A surface made largely of serine, threonine, asparagine and aspartate poses an awkward chemical problem: water already satisfies these groups, so a binder has to compensate for the hydrogen bonds it displaces. This site, spread across strands and loops of a virion structural protein from Aurunvirus, was such a surface, and the binder was an antibody Fv.

Target sequence: MANTFRAFTKSSVGTSVATAYQVELGGASTKTAIVIGIALSNIHSSPINVDVQIDRPAVGTTAAPSDDVYLAKNIPIPSGSTLEIMAGQKLILEYNASATAGDKIVVTSDTASSLDVIVNALEITS

Starting Fv: VH: QVQLVQSGAEVKKPGSSVKVSCKASGYTFTYHSINWVRQAPGQGLEWMGEIIPRRGKTYYNEKFKAKATITADKSTSTAYMELSSLRSEDTAVYYCARPSAEQGDGFDYWGQGTTVTVSS VL: DIQMTQSPSSLSASVGDRVTITCRASQDIRSFLNWYQQKPGKAPKLLIYYASSLQSGVPSRFSGSGSGTDFTFTISSLQPEDIATYFCQQSLTNSATFGGGTKVEIK

Folding the sequences together gives this model.
Amino acid sequence: MANTFRAFTKSSVGTSVATAYQVELGGASTKTAIVIGIALSNIHSSPINVDVQIDRPAVGTTAAPSDDVYLAKNIPIPSGSTLEIMAGQKLILEYNASATAGDKIVVTSDTASSLDVIVNALEITS
Amino acid sequence: QVQLVQSGAEVKKPGSSVKVSCKASGYTFTYHSINWVRQAPGQGLEWMGEIIPRRGKTYYNEKFKAKATITADKSTSTAYMELSSLRSEDTAVYYCARPSAEQGDGFDYWGQGTTVTVSS
Amino acid sequence: DIQMTQSPSSLSASVGDRVTITCRASQDIRSFLNWYQQKPGKAPKLLIYYASSLQSGVPSRFSGSGSGTDFTFTISSLQPEDIATYFCQQSLTNSATFGGGTKVEIK
Repeated sequence: MANTFRAFTKSSVGTSVATAYQVELGGASTKTAIVIGIALSNIHSSPINVDVQIDRPAVGTTAAPSDDVYLAKNIPIPSGSTLEIMAGQKLILEYNASATAGDKIVVTSDTASSLDVIVNALEITS
Repeated sequence: QVQLVQSGAEVKKPGSSVKVSCKASGYTFTYHSINWVRQAPGQGLEWMGEIIPRRGKTYYNEKFKAKATITADKSTSTAYMELSSLRSEDTAVYYCARPSAEQGDGFDYWGQGTTVTVSS
Repeated sequence: DIQMTQSPSSLSASVGDRVTITCRASQDIRSFLNWYQQKPGKAPKLLIYYASSLQSGVPSRFSGSGSGTDFTFTISSLQPEDIATYFCQQSLTNSATFGGGTKVEIK
């Protein structure tokens, strides 16, 4: 049983969906992540609109769509500004042994090369 | 397997229009934009525009803003580009391509190209 | 719009030669610069992304370097199958501007 605080970064996110964080297998053990912070920074010179989703692995097939849920949809971020979206909430993400893949936080912007993301998580290996 | 499959070659008369399709498969269509690139005979690559299917948002190269209309149908995972008022200088190969965040927004997959020939 | 100036427009080299192609951006594009190979009658193929990262399945003789405004693409030992036209492309903005291309031929 190990509890590790880690920060994960994704820079210059644009109009294609990018993975900011994904729970991985902890050796032979599964991991659970408690996400305690998601900071979204607009590095562009104009306002941007951003999506943040939870993308869970497909169940029963390798190509099946995930049960996507938006943490933030079409939220505006002014130029040079940072938005923290966890606001005291805790988000639990898990490795899914059936899908042999972990839950993801995925992000996009409506503007090329415009979004920096930091995900702070406590990872628990059992 | 990711694929972008484009509609077949077209021979058109000046003044007519053409609509080229780009059907995507093997990935979540709304996770990637679709870009259109033209290549006139013996010439280089020229970016025409982009559609973000998730929101229907489009960006156009100003040169093509009056010529091209880019759309997408999320239900069929298909992007379209319509070229209007065709002239002989519109003769080219037209490609669709998708950028990928994991590849620095490089276009990691391209359609096979659609040749549009405009002649009387 | 960001202008991409690619040079040379063509070159000839022998099998085994080192080939170098340059691309200059009209403004700072950080490392958002990609390189493509296009063979006649085919769609372009992504070789190098983010200035220096090699796309999966691309031979290690291909490499890229640079940041800011000046970028270099290198084939360390030219092979017969590398005859193609090579393009740079900036991906910093939504207007994905391409360089003019470099036609590479074998002497």

All structures and shifts in binding here were computed, with none measured experimentally. H: and L: mark the antibody's heavy and light chains, and residues without a prefix belong to the target. Numbering runs sequentially along each chain rather than following an antibody scheme. Each design was compared with the parent, meaning the best design up to that point.

H:P99L, in CDR-H3, was expected to give a much weaker binder than the starting Fv. The proline's backbone had hydrogen bonded to Ser16. The leucine variant could not be placed reliably on the target, so there were no contacts to explain the loss, and the swap was dropped.

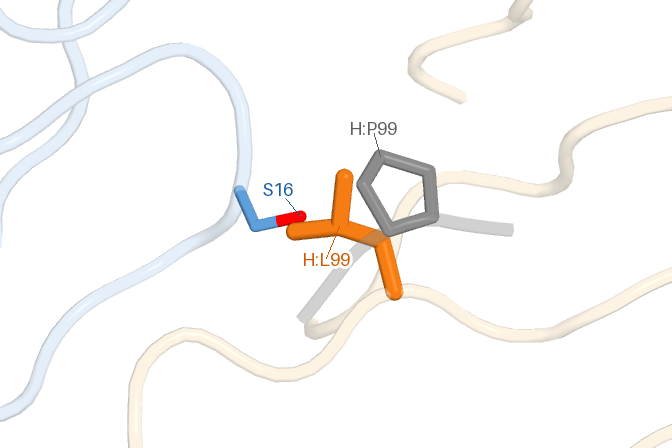
H:P99L beside Ser16, with the old side chain in gray, the new one in orange and the target in blue. Dashes in these pictures mark polar contacts in a single prediction; a bond that most other predictions lack is treated as absent in the text.

With H:R54W in CDR-H2, a far weaker binder was also expected. The arginine had formed a salt bridge with Asp51 and rested against Thr108. Tryptophan cannot supply that charge pairing, a plausible cause, although the variant's pose was too uncertain to check. Arginine stayed.

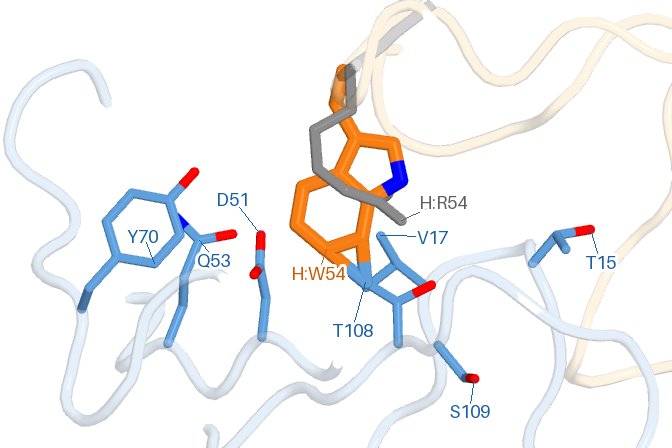
H:R54W among target residues including Asp51, Gln53, Tyr70 and Thr108.

The CDR-L1 swap L:F32W was predicted to make a much weaker binder and was set aside. Phenylalanine had lain against Ser12 and Ser113. The larger indole may not have fitted against those loops, but without a dependable pose that remained a guess.

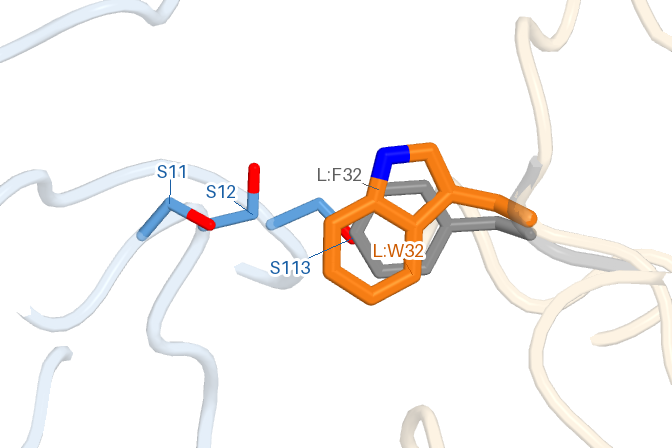
L:F32W near Ser11, Ser12 and Ser113, with the variant overlaid on the parent's pose.

H:Y31F, in CDR-H1, was expected to be a weaker binder. Phenylalanine preserved both the packing against Val17 and the main-chain hydrogen bond to it, but lost the tyrosine's hydrogen bonds to Asp55 and Asp68. Since only a hydroxyl was removed, its pairing with the acidic patch probably mattered, and tyrosine was retained.

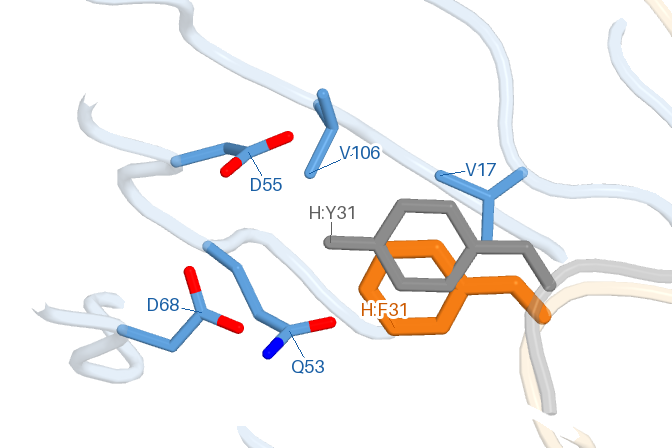
H:Y31F with Val17, Asp55 and Asp68 nearby.

Shortening a CDR-H3 acid with H:E102D gave what was expected to be a stronger binder, and it became the parent. Glutamate had formed a salt bridge with Lys10, whereas aspartate held no persistent target contact. Elsewhere, H:His32 gained packing and a hydrogen bond with Ser16, and H:Asp105 bonded to the Ser113 backbone. Hydrogen bonds disappeared from H:Tyr31 to Asp68, L:Arg30 to Ser12, and the L:Leu92 backbone to Ser113. The benefit may have come from the surrounding loops settling differently.

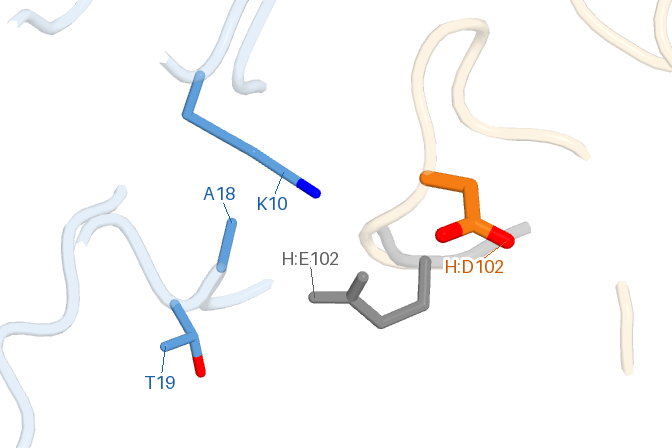
H:E102D shown with Lys10, Ala18 and Thr19.

On that parent, H:A101G was expected to yield a much weaker binder and was discarded. This CDR-H3 alanine had leaned on Ala18, while glycine only grazed Ser16. H:His32 also lost its packing with Ser16, and H:Asp105 its hydrogen bonds to Ser113. Removing the methyl probably both cost a contact and loosened the loop.

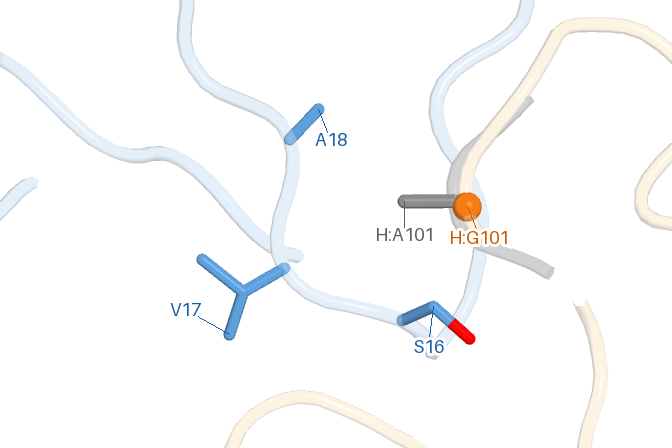
H:A101G alongside Ser16, Val17 and Ala18.

A weaker binder was predicted for H:R54K, so arginine again stayed. Lysine reproduced the parent's salt bridge to Asp51, hydrogen bonds to Gln53 and Tyr70, and contact with Thr108, even adding packing against Val17 and Asp51. The contacts did not explain the decline. Perhaps arginine's broad, flat guanidinium served those polar partners with better geometry.

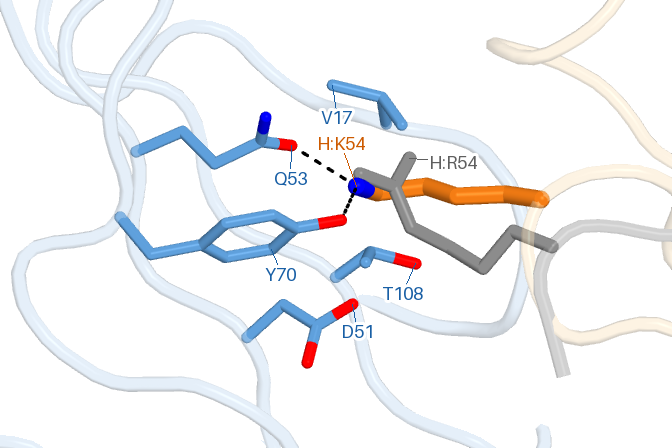
H:R54K amid Val17, Asp51, Gln53, Tyr70 and Thr108.

The H:E50H design, altered in CDR-H2, was expected to be a far weaker binder and went no further. Glutamate had hydrogen bonded to Thr15, which histidine scarcely reached, and H:Arg54 lost its contact with Thr108. A carboxylate is a good acceptor for a threonine hydroxyl, and the imidazole apparently could not take its place.

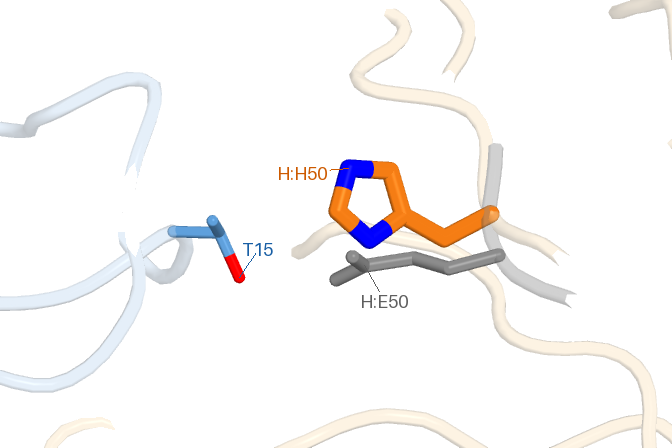
H:E50H next to Thr15.

H:I52V, in the same loop, was likewise predicted to be a much weaker binder. Isoleucine had touched both Thr15 and Asp110, and no trustworthy pose emerged with valine. That left it unclear why losing a single carbon should cost so much in this parent, which kept its isoleucine.

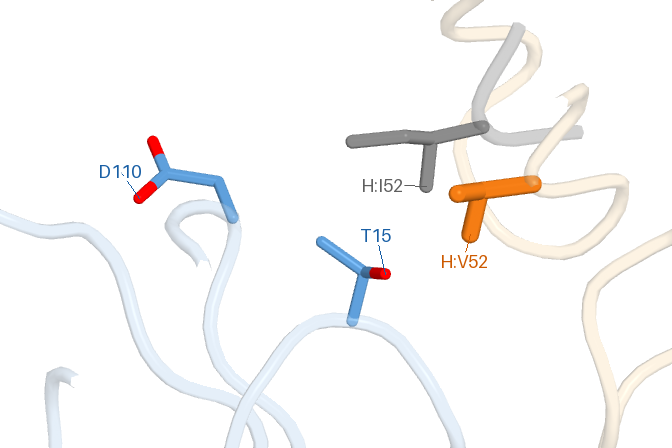
H:I52V with Thr15 and Asp110.

In CDR-L3, L:S91T was expected to bind about as well as the parent and was not adopted. Both residues hydrogen bonded to Ser113 through their backbone, which probably explains why an extra side-chain methyl made little difference.

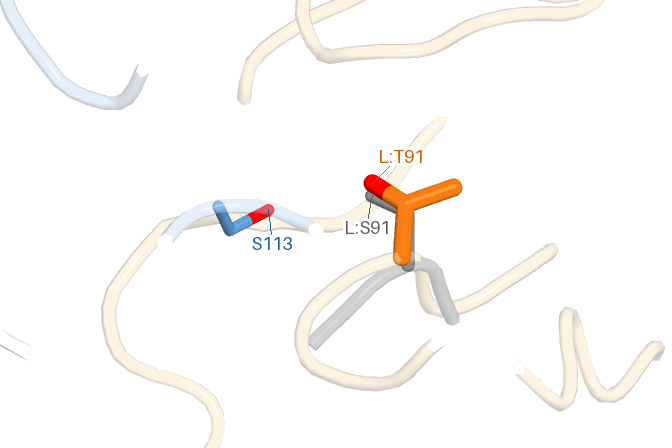
L:S91T beside Ser113.

The CDR-H2 swap H:R55F was expected to produce a stronger binder. Arginine had made a salt bridge with Asp51, hydrogen bonded to Asn74 and the Asn49 backbone, and touched Asp110. Phenylalanine gave up the polar bonds and lay across Asn49, Val50, Asp51, Asn74, Thr108, Ser109 and Asp110. H:Arg54 also gained packing against Asp51, and H:Lys57 against Asp110. Even polar residues offer carbon atoms and flat peptide groups to a ring, and covering them may have been worth more than a second arginine at Asp51. The parent now carried H:R55F/E102D.

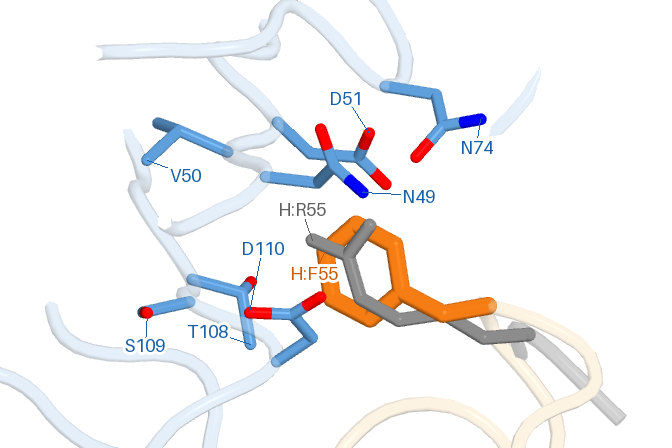
H:R55F with Asn49, Val50, Asp51, Asn74 and Thr108 through Asp110.

L:S91D left predicted binding essentially unchanged, and serine was kept. The backbone bond to Ser113 survived again. H:Ser33 and H:Gly104 gained main-chain bonds to Thr15 and Ser12 respectively, and H:Asp105 met Gly14 but lost a hydrogen bond to Ser113, while H:Gln103 let go of Ser12. These shifts seemed to cancel out.

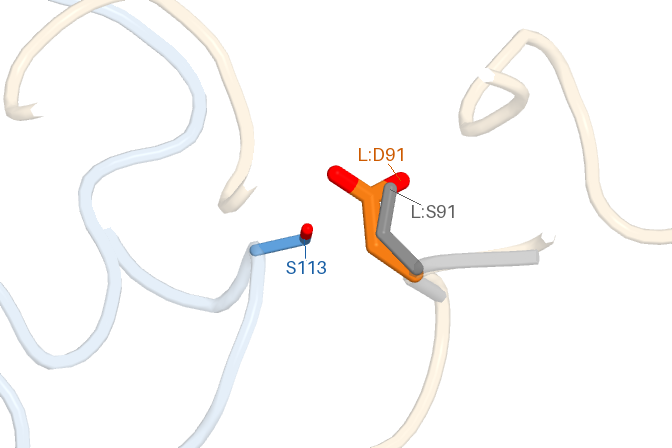
L:S91D beside Ser113.

Repeated on the current parent, H:I52V was expected to be a comparable binder and was not carried forward. Valine maintained the contact with Thr15 but no longer reached Asp110. Only H:R55F separated this background from the earlier one, so the ring's own packing around Asp110 may have made the longer side chain dispensable.

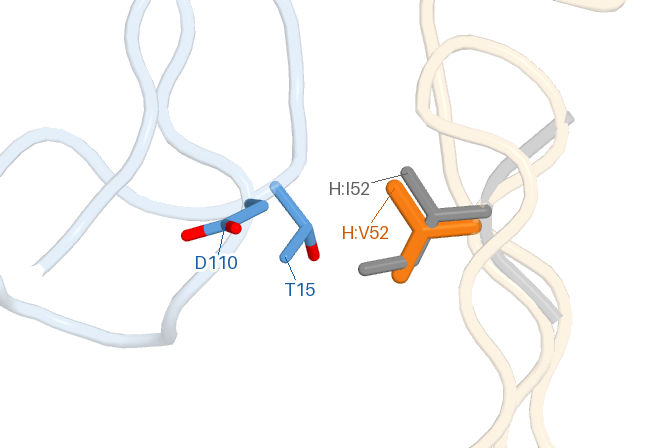
H:I52V near Thr15 and Asp110.

For H:S33N in CDR-H1, the expectation was a much weaker binder, and the parent stood. Asparagine hydrogen bonded to Thr15 as serine had, and packed against it too. H:Ala101 gained contact with Ser16, and the bonds from L:Arg30 to Ser12 and L:Leu92 to Ser113 returned. However, H:Glu50 lost its bond to Thr15, and H:His32 its hold on Ser16. The larger amide may have displaced more valuable interactions than it added.

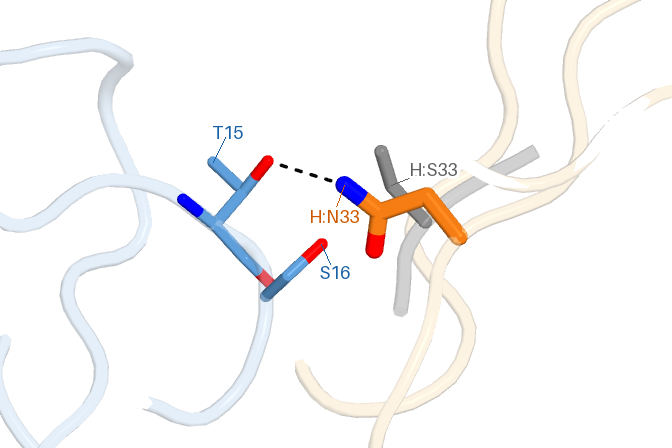
H:S33N alongside Thr15 and Ser16.

H:F55L was expected to be a weaker binder, so phenylalanine remained. Of the patch under the ring, leucine reached only Asp51, Thr108 and Asp110. H:Arg54 lost its salt bridge and packing with Asp51, and H:Ile52 drew away from Asp110. New contacts from H:Tyr31 to Lys104, H:Glu50 to Thr15 and H:Arg54 to Val17 apparently did not compensate. This suggested that the ring's breadth mattered beyond simple hydrophobicity.

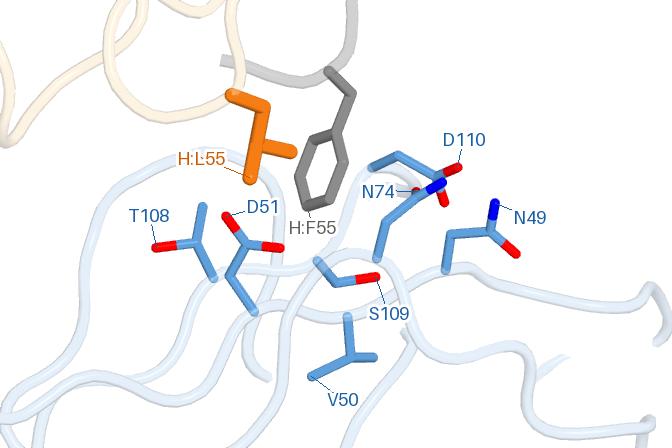
H:F55L among target residues including Asn49, Asp51, Asn74, Thr108 and Asp110.

Made in the H:R55F/E102D background, H:P99L was expected to give a stronger binder and was kept. Leucine retained the backbone bond to Ser16 and added packing against Thr15 and Ser16. H:Ser33 exchanged its bond to Thr15 for a backbone bond to Ser16, from which H:His32 withdrew. L:Leu92 regained its backbone bond to Ser113, and L:Asn94 settled against Ala112. The same swap had fared very poorly in the starting Fv, so the intervening changes may have helped seat the leucine, though neither could be credited alone.

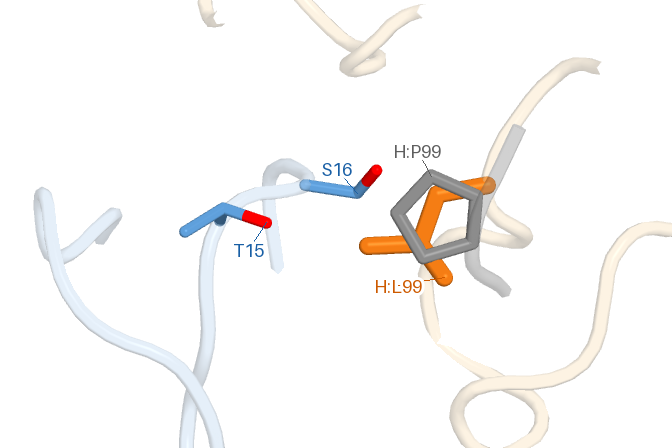
H:P99L with Thr15 and Ser16.

H:K57H, in CDR-H2, was predicted to be a far weaker binder than this new parent and was rejected. Lysine had lain against Asp110 and formed a salt bridge with it. Histidine made no lasting target contact, and the H:Ser33 backbone bond to Ser16 vanished too. Being shorter and mostly neutral, histidine was probably a poor partner for that carboxylate.

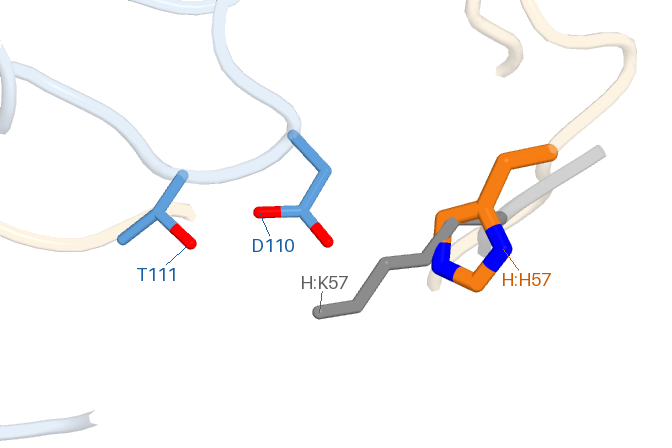
H:K57H near Asp110 and Thr111.

The best design overall carried H:R55F/P99L/E102D. It was expected to be a much stronger binder than the starting Fv, and its interface was modelled with confidence.

Final sequences: VH: QVQLVQSGAEVKKPGSSVKVSCKASGYTFTYHSINWVRQAPGQGLEWMGEIIPRFGKTYYNEKFKAKATITADKSTSTAYMELSSLRSEDTAVYYCARLSADQGDGFDYWGQGTTVTVSS VL: DIQMTQSPSSLSASVGDRVTITCRASQDIRSFLNWYQQKPGKAPKLLIYYASSLQSGVPSRFSGSGSGTDFTFTISSLQPEDIATYFCQQSLTNSATFGGGTKVEIK

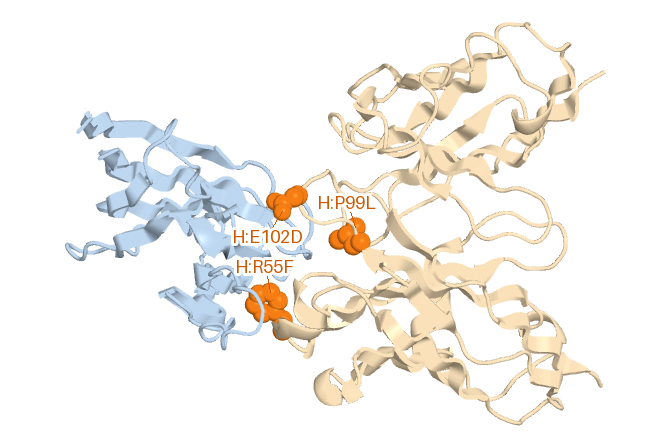
The whole final complex, with the target in pale blue, the Fv in pale orange and the H:R55F/P99L/E102D side chains as orange spheres.

For this target, the predictions favored an aromatic ring flanked by positive charges in CDR-H2: H:Phe55 spread over the patch around Asn49 and Thr108, H:Arg54 paired with Asp51, and H:Lys57 paired with Asp110. Around Thr15 to Val17, they favored an acceptor at H:Glu50, a small side chain at H:Ser33, and a ring at H:Tyr31 with a hydroxyl for Asp55. CDR-H3 did best with the methyl of H:Ala101, the shorter acid at H:Asp102 and, once the other swaps were present, the aliphatic bulk of H:Leu99. On the light chain, L:Phe32 covered Ser12 and Ser113, while L:Ser91 tolerated both replacements tried.

The swaps to avoid were those that removed the charges of H:Arg54 or H:Lys57, put histidine in place of H:Glu50, or enlarged H:Ser33 or L:Phe32. Even lysine for H:Arg54 and leucine for H:Phe55 were expected to weaken binding. Extra contacts alone were a poor guide, and the results at H:Ile52 and H:Pro99 depended on the parent, so a rejected swap could be worth revisiting after the interface had changed.